# Designing an antibody Fv against a Rad60/SUMO-like protein

The target is a Rad60/SUMO-like domain-containing protein from Kwoniella, possibly one domain of it: MSASDSDSEPELLIEIQPTDGKAQMPFKVLPTTKFSKIFTAYEDRLNVDKGSYKYMYNGARIHRDGDSTPKMSEFKIGRQYVVEANLEQLGG

The starting Fv is: VH: EVQLVESGAEVKKPGSSVKVSCKASGGSISDYGFSWVRQAPGQGLEWMGGILPISGTTNYAQKFQGRVTITADRSTSTVYMELSGLRSEDTAVYYCARDDNPFYYIYFDLWGRGTLVTVSS VL: QSVLTQPPSASGTPGQRVTISCSGSSSILNISIFYWYQQLPGTAPKLLIYRNDERPSGVPDRFSGSKSGTSASLAISGLRSEDEADYYCATFDDSLFAVVFGGGTKLTVL

Here is the predicted structure of the unmutated complex.
Amino acid sequence: MSASDSDSEPELLIEIQPTDGKAQMPFKVLPTTKFSKIFTAYEDRLNVDKGSYKYMYNGARIHRDGDSTPKMSEFKIGRQYVVEANLEQLGG
Amino acid sequence: EVQLVESGAEVKKPGSSVKVSCKASGGSISDYGFSWVRQAPGQGLEWMGGILPISGTTNYAQKFQGRVTITADRSTSTVYMELSGLRSEDTAVYYCARDDNPFYYIYFDLWGRGTLVTVSS
Amino acid sequence: QSVLTQPPSASGTPGQRVTISCSGSSSILNISIFYWYQQLPGTAPKLLIYRNDERPSGVPDRFSGSKSGTSASLAISGLRSEDEADYYCATFDDSLFAVVFGGGTKLTVL
Repeated sequence: MSASDSDSEPELLIEIQPTDGKAQMPFKVLPTTKFSKIFTAYEDRLNVDKGSYKYMYNGARIHRDGDSTPKMSEFKIGRQYVVEANLEQLGG
Repeated sequence: EVQLVESGAEVKKPGSSVKVSCKASGGSISDYGFSWVRQAPGQGLEWMGGILPISGTTNYAQKFQGRVTITADRSTSTVYMELSGLRSEDTAVYYCARDDNPFYYIYFDLWGRGTLVTVSS
Repeated sequence: QSVLTQPPSASGTPGQRVTISCSGSSSILNISIFYWYQQLPGTAPKLLIYRNDERPSGVPDRFSGSKSGTSASLAISGLRSEDEADYYCATFDDSLFAVVFGGGTKLTVL
């Protein structure tokens, strides 16, 4: 192992891309960072209610309140992924 | 059990600097946000600044801008706060506080026990 | 200037319901999310209420939070002697990405 693994490691980038015309937003994350935390940060910065979006990757839903992580979805460090935020219009 | 262990009490002269450490047990600090909050004797809580280790983002309260530096060291799982140009009114207990969300440093579900810094001439 | 105003003191007797107010100043036009911290004498603060009205695991349901406009309220029902503490509201200033604490309320249980 000839190089440092610290802050110079390839990063995992997840872009939240909404379908309702609101701002898309990139997040630098760890494979172990829960998606719920990413989605909460996105929603807060857009000032939208919890539950406003349904999050999708490759046609599969990533549940907003679950414990799933990029690692569990087989996201690889050093790559960039797009997660769609589709307006949900529920109870909010 | 996850804990925040702060460095020990310090006595400082006016004009000097202090650097307080906050070691997080139980995992990578990049999974969390951190703040430093101080409390002068008999006074309320005062937010000094915060850091998001995952992105390297730091923000400081206006009152402390230019005097405070908050850093993080992933290899030792330690967050630091350095305050320069110390005055007697900087005598306070200095808390580190952790947010369970790496994108925030606002809700503090875990606090250190506090570090007393006394500034005396 | 971002300021959260709390009454400096409050009191009650065991079994009573007490409320503590937290009012945002005019410099924070979009105060939306409030947090409450309890600080027992000689101890570090403890998160009591987050995101206006949610309780962390281990906080009894006799503690409740609510929000109305730019103001928040902490209610303590069934008051107990161990509730004697300082209580702080807090909010997040999105424009400065900064935390703002209220001045604190000292609750005395008579």

The prefixes H: and L: mark the binder's heavy and light chains, each numbered sequentially. Unprefixed residues belong to the target.

The site spans a strand (F27 to V29), a helix (K37 to L46) and neighboring loops. Initially, CDR-H3 lies against strand and helix, while H:D100 forms a salt bridge with K37 and L:R51 with D44.

Every structure and binding outcome here is computed, not measured. Each round modifies the baseline, the best design so far, and its substitutions carry forward only if they improve on it.

## Round 1: H:D31->I and H:N101->E

H:D31 in CDR-H1 grazes L30, T32 and K37, and H:N101 in CDR-H3 grazes K37 and T40. Does this pair weaken or strengthen predicted binding?

Result: It weakens it. No reliable pose emerges, and either substitution could be responsible.

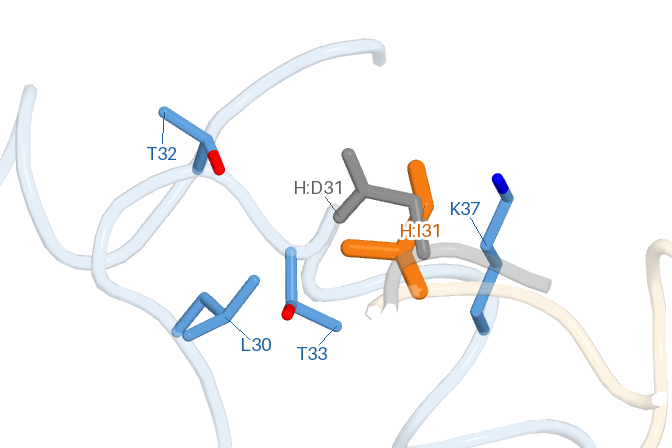
H:D31->I is overlaid on the baseline pose near L30, T32 and K37, with the old side chain gray, the new one orange and target residues blue. Dashes in these pictures mark polar contacts in a single prediction; the text follows the consensus of the predictions, so the two can differ.

## Round 2: H:Y104->W

H:Y104 in CDR-H3 rests against A41 and D44. Does tryptophan hurt binding?

Result: Yes, predicted binding suffers. The pose becomes uncertain, perhaps because the larger, rigid ring fits poorly against the helix.

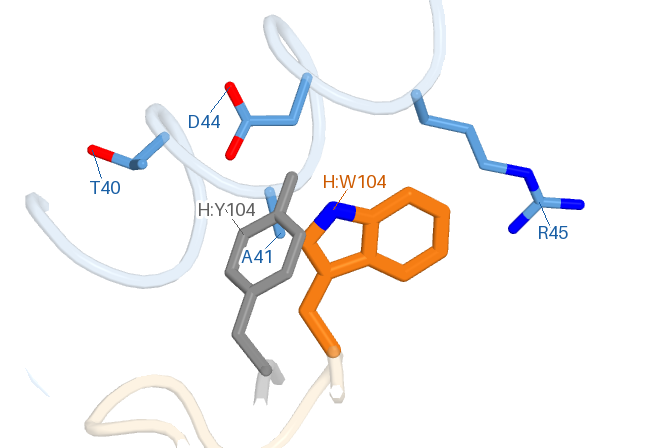
H:Y104->W is shown with T40, A41, D44 and R45.

## Round 3: H:N101->D

H:N101 lies at the edge of K37 and T40. Is the aspartate variant better than, worse than or the same as the baseline?

Result: Far worse in the prediction, with no dependable pose. Despite nearby K37, an acid may be unwelcome so close to D44, which would also fit round 1.

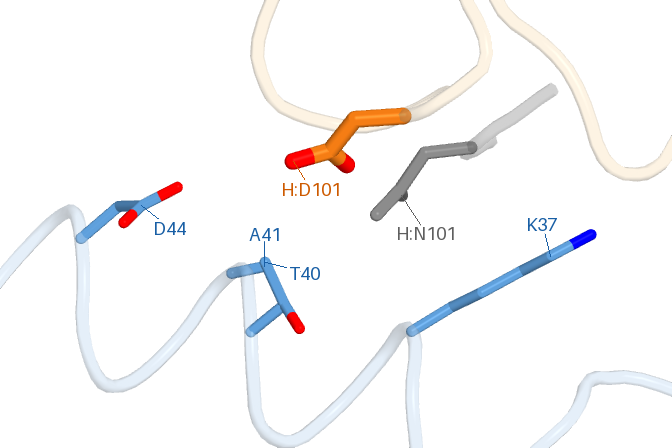
H:N101->D is overlaid on the baseline pose near K37, T40 and D44.

## Round 4: H:D31->Y and H:F103->V

H:D31 is peripheral, whereas H:F103 in CDR-H3 nestles among F27, V29, T33, K37, I38 and A41. Do these substitutions weaken or strengthen modelled binding?

Result: They weaken it, leaving the pose unresolved. Valine offers less nonpolar surface, but its effect cannot be separated from the tyrosine's.

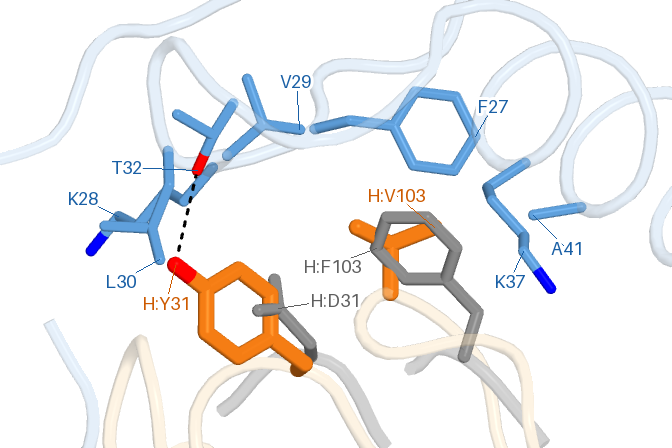
H:F103->V and H:D31->Y are shown with F27, V29, L30 and K37.

## Round 5: H:S55->Y and H:Y107->S

Neither H:S55 in CDR-H2 nor H:Y107 in CDR-H3 holds a steady target contact. Does replacing them hurt binding?

Result: No, it is predicted to help, and both enter the baseline. H:Y55 lies against K28, while H:S107 makes no lasting contact. Elsewhere, L:R51 reaches T40, L:D94 pairs with R45, and H:P102 leaves K37. A ring against lysine's aliphatic stem plausibly helps, though neither substitution is tested alone.

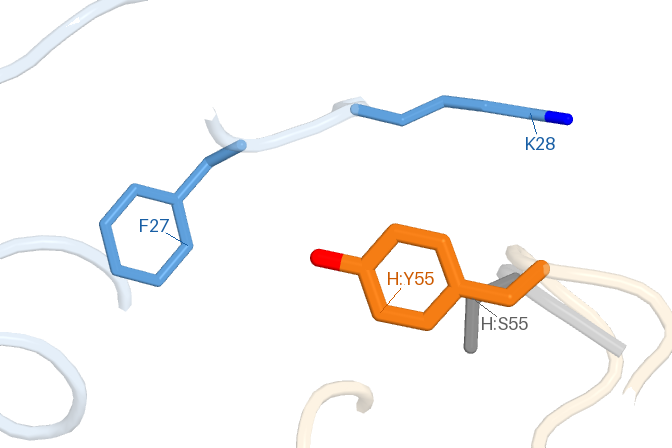
H:S55->Y is shown with F27 and K28.

## Round 6: H:I54->Y and L:R51->H

H:I54 in CDR-H2 contacts K28 and V29. L:R51 in CDR-L2 touches T40 and pairs with D44, near the like-charged R64. Is this variant better, worse or the same?

Result: Far worse in the model, with no trustworthy pose. Short, mostly neutral histidine probably forfeits the salt bridge, and tyrosine may crowd the strand.

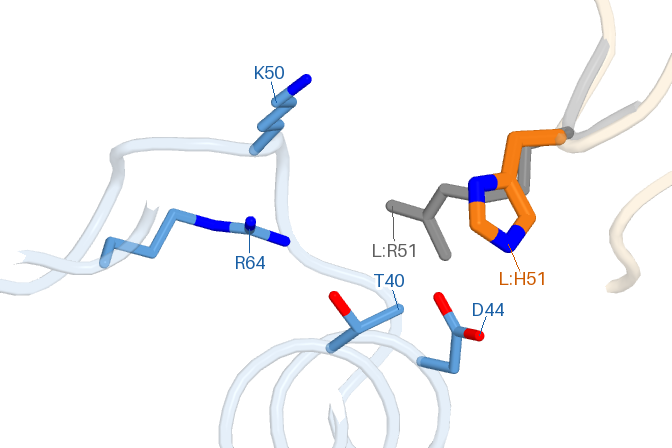
L:R51->H is overlaid on the baseline pose near T40, D44, K50 and R64.

## Round 7: H:F103->D and L:I33->M

H:F103 occupies the patch between strand and helix, and L:I33 in CDR-L1 leans on D44. Does this pair weaken or strengthen predicted binding?

Result: It weakens it greatly, and no pose is convincing. Burying a carboxylate among nonpolar groups is likely costly, though methionine may share the blame.

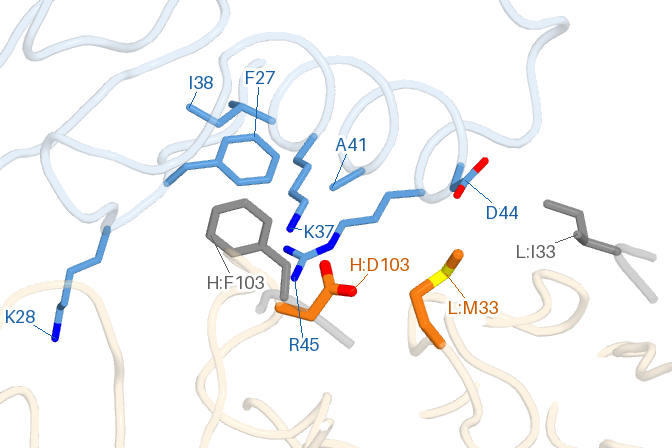
H:F103->D and L:I33->M are shown with F27, I38, A41 and D44.

## Round 8: L:D94->S and L:F97->E

In CDR-L3, L:D94 forms a salt bridge with R45, while L:F97 has no steady partner. Do these substitutions hurt binding?

Result: No, modelled binding improves, and both are kept. Neither new residue holds a contact, although H:N101 now settles against K37. The salt bridge appears dispensable, but the contacts do not clearly explain the gain.

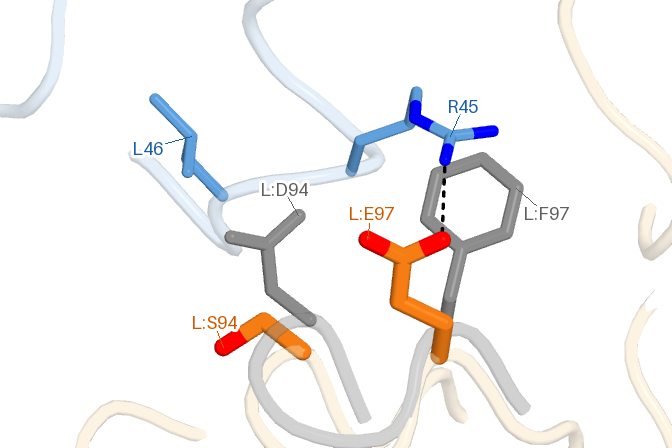
L:D94->S and L:F97->E are shown near R45 and L46, with the old binder overlaid on the new pose.

## Round 9: H:L52->V

H:L52 in CDR-H2 makes no sustained target contact. Is the valine variant better, worse or the same?

Result: Far worse by prediction. Valine makes no steady contact either, yet the pose shifts. Leucine may support the binding loops from within.

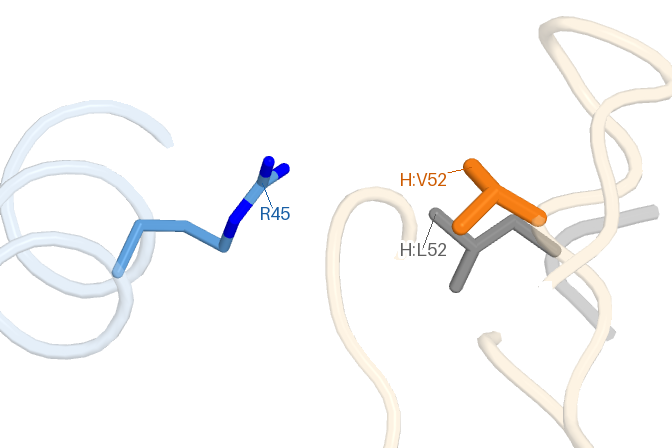
H:L52->V is shown with R45.

## Round 10: L:L29->K

L:L29 in CDR-L1 has no stable target partner. Does lysine weaken or strengthen predicted binding?

Result: It strengthens it and joins the baseline. Lysine also lacks a partner, but L:N30 gains packing and a backbone hydrogen bond with N47, and L:S32 meets V48. The benefit seems indirect, perhaps through a better-seated loop.

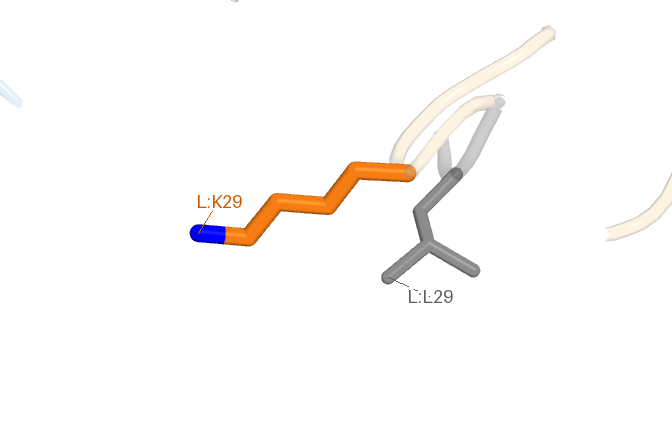
L:L29->K is shown, with no target residue close enough to draw.

## Round 11: L:I33->V

L:I33 now touches D44 and K50, and its backbone hydrogen-bonds to N47. Does valine hurt binding?

Result: Yes, the predicted loss is large. Valine contacts N47 but loses D44 and K50, and L:R51 loses its backbone bond to K50. New bonds from L:S94 to R45 and L46 do not compensate. Isoleucine's shape probably matters for seating the light chain.

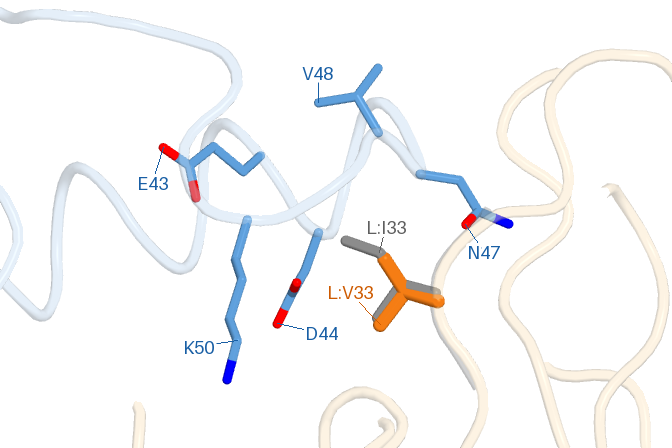
L:I33->V is shown with D44, N47, V48 and K50.

## Round 12: L:D53->Y

L:D53 in CDR-L2 forms a salt bridge with K50. Is the tyrosine variant better, worse or the same?

Result: Worse in the model. Tyrosine finds no steady partner and the pose shifts, bringing H:I54 against the strand but breaking hydrogen bonds to K37 and N47. The charge pair likely helps hold the orientation.

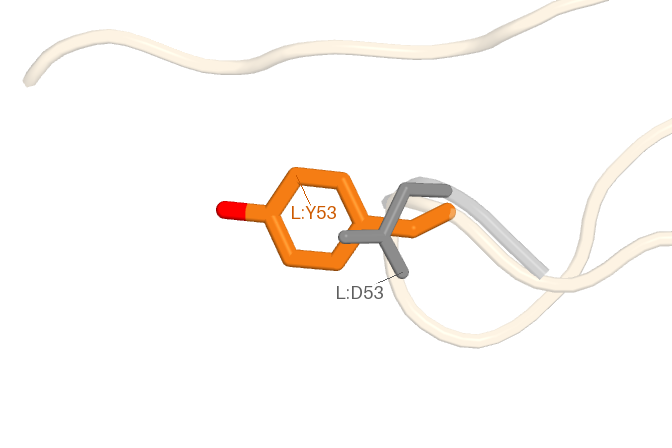
L:D53->Y is shown with the old binder overlaid on the new pose and no target residue close enough to draw.

## Round 13: L:N30->E

L:N30 sits against N47 and hydrogen-bonds to it through the backbone. Does glutamate weaken or strengthen predicted binding?

Result: It weakens it sharply, leaving no credible pose. A charged side chain may suit this neutral contact poorly.

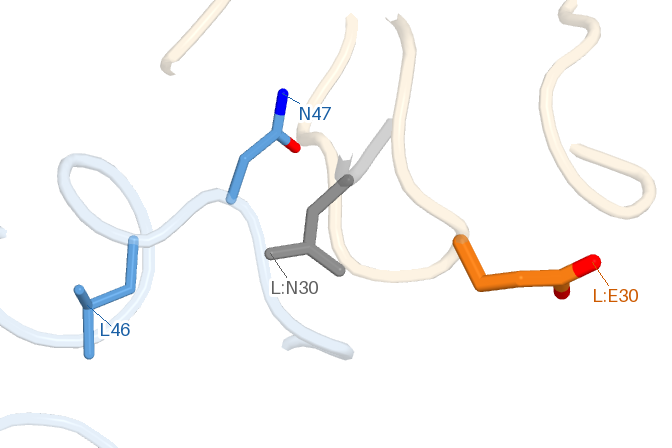
L:N30->E is overlaid on the baseline pose near L46 and N47.

## Round 14: H:F103->R

H:F103 contacts F27, V29, T33, I38 and A41. Does arginine hurt binding?

Result: Yes, predicted binding falls steeply. The pose shifts, and arginine reaches M25, P26, F27 and R45, while H:N101 loses K37 and L:N30 loses its bond to N47. As with aspartate, the nonpolar patch seems to reject charge.

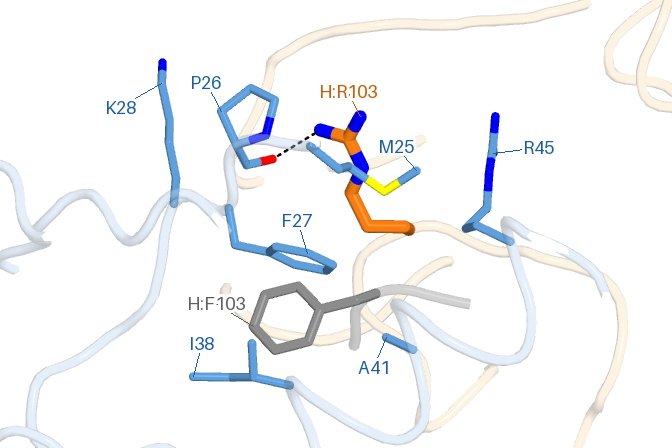
H:F103->R is shown with M25, P26, F27 and R45.

## Round 15: H:N101->S and H:Y104->N

H:N101 touches K37 and bonds to its backbone. H:Y104 lies against D44 and R45, bonding to the D44 backbone. Is this variant better, worse or the same?

Result: About the same in the prediction, so the baseline stands. Serine only brushes A41, but asparagine hydrogen-bonds to R45 and the A41 backbone. These bonds and added packing elsewhere may offset H:D100 losing its salt bridge with K37.

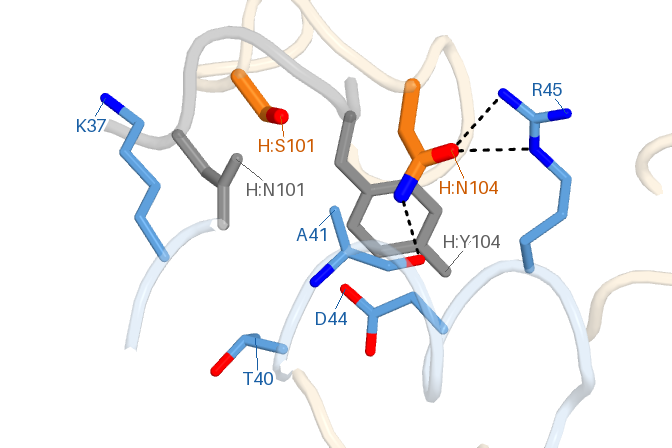
H:Y104->N and H:N101->S are shown with K37, A41, D44 and R45.

## Round 16: H:Y104->R

H:Y104 again starts against D44 and R45. Does arginine weaken or strengthen modelled binding?

Result: It strengthens it and is carried forward. Arginine forms a salt bridge with D44 while still lying along R45. H:I106 also reaches D44, and L:S32 bonds to the D49 backbone. A flexible cation probably complements this acidic spot better than a ring.

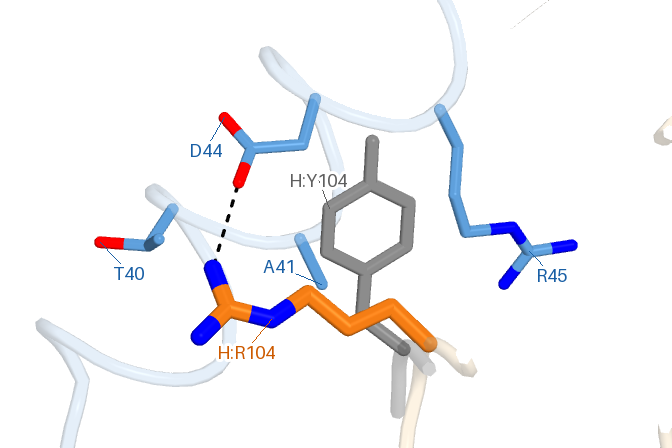
H:Y104->R is shown with A41, D44 and R45.

## Round 17: H:R104->G and L:N30->D

H:R104 engages D44 and R45, and L:N30 holds N47. Does this pair hurt binding?

Result: Yes, severely in the prediction. Glycine makes no steady contact, aspartate only skims L46 and N47, and H:I106 and L:I33 both lose D44. The lost salt bridge and another acid at L:30 could each contribute.

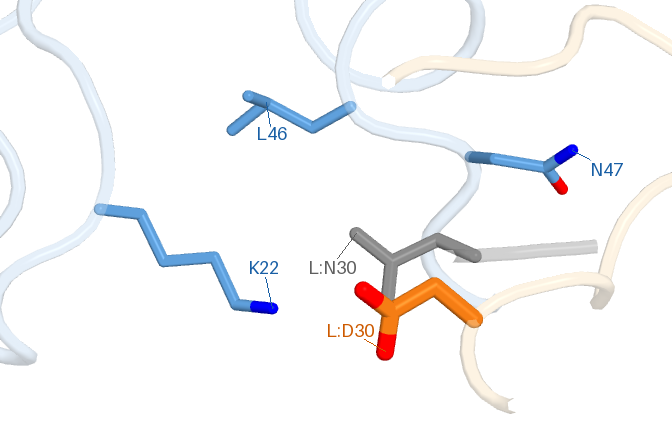
L:N30->D is shown with K22, L46 and N47.

## Round 18: H:I54->V and H:F103->V

H:I54 now only grazes K28, while H:F103 contacts F27, V29, T33, K37 and I38. Is this variant better, worse or the same?

Result: The same, roughly, in the model, so neither is kept. H:V103 retains only F27, but H:V54 meets L30, and H:Y55 gains E11 and V29. These gains may compensate. Unlike round 4, this baseline and partner substitution accommodate valine at H:103.

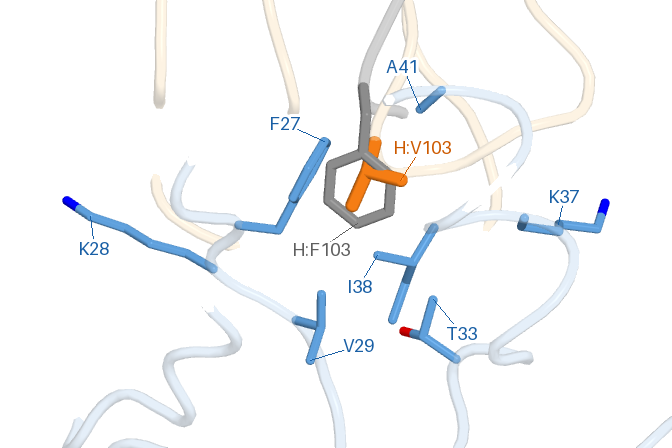
H:F103->V is shown with F27, V29, T33, K37 and I38.

## The best design

The round 16 design is the best overall, predicted to bind far better than the start, with a confidently modelled interface. It carries H:S55->Y, H:Y104->R, H:Y107->S, L:L29->K, L:D94->S and L:F97->E.

Its sequence is: VH: EVQLVESGAEVKKPGSSVKVSCKASGGSISDYGFSWVRQAPGQGLEWMGGILPIYGTTNYAQKFQGRVTITADRSTSTVYMELSGLRSEDTAVYYCARDDNPFRYISFDLWGRGTLVTVSS VL: QSVLTQPPSASGTPGQRVTISCSGSSSIKNISIFYWYQQLPGTAPKLLIYRNDERPSGVPDRFSGSKSGTSASLAISGLRSEDEADYYCATFDSSLEAVVFGGGTKLTVL

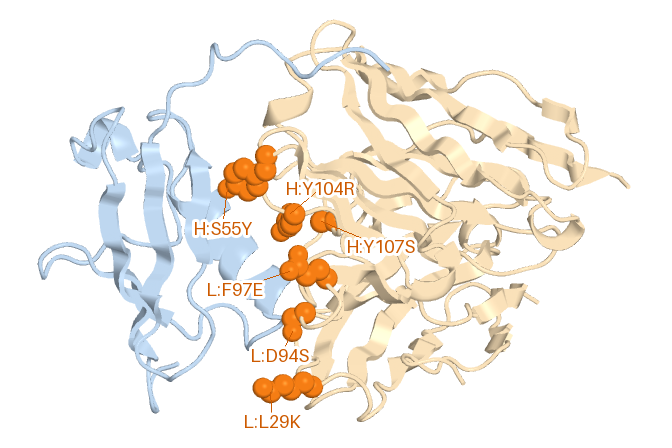
The final complex shows the target in pale blue, the binder in pale orange and the changed side chains as orange spheres.

## What this target wants

The predictions favor a nonpolar residue at H:103 for the patch around F27, V29 and I38. Phenylalanine covers it broadly, although valine can suffice in one setting. Nearby, H:Y55 lies against K28, and H:D100 and a neutral, polar H:N101 hold K37.

They also favor complementary charges: arginines at H:104 and L:51 for D44, and aspartate at L:53 for K50. In the final model, L:E54 also pairs with K50, and L:K67 with D49. Along the N47 to K50 loop, L:N30, L:S32 and L:I33 supply hydrogen bonds and close packing.

The predictions argue against charge at H:103, acids at H:101 or L:30, tryptophan at H:104, and trimming L:I33 or H:L52 to valine. Positions without target contacts deserve care too, since changes at H:52 and L:29 move predicted binding in opposite directions.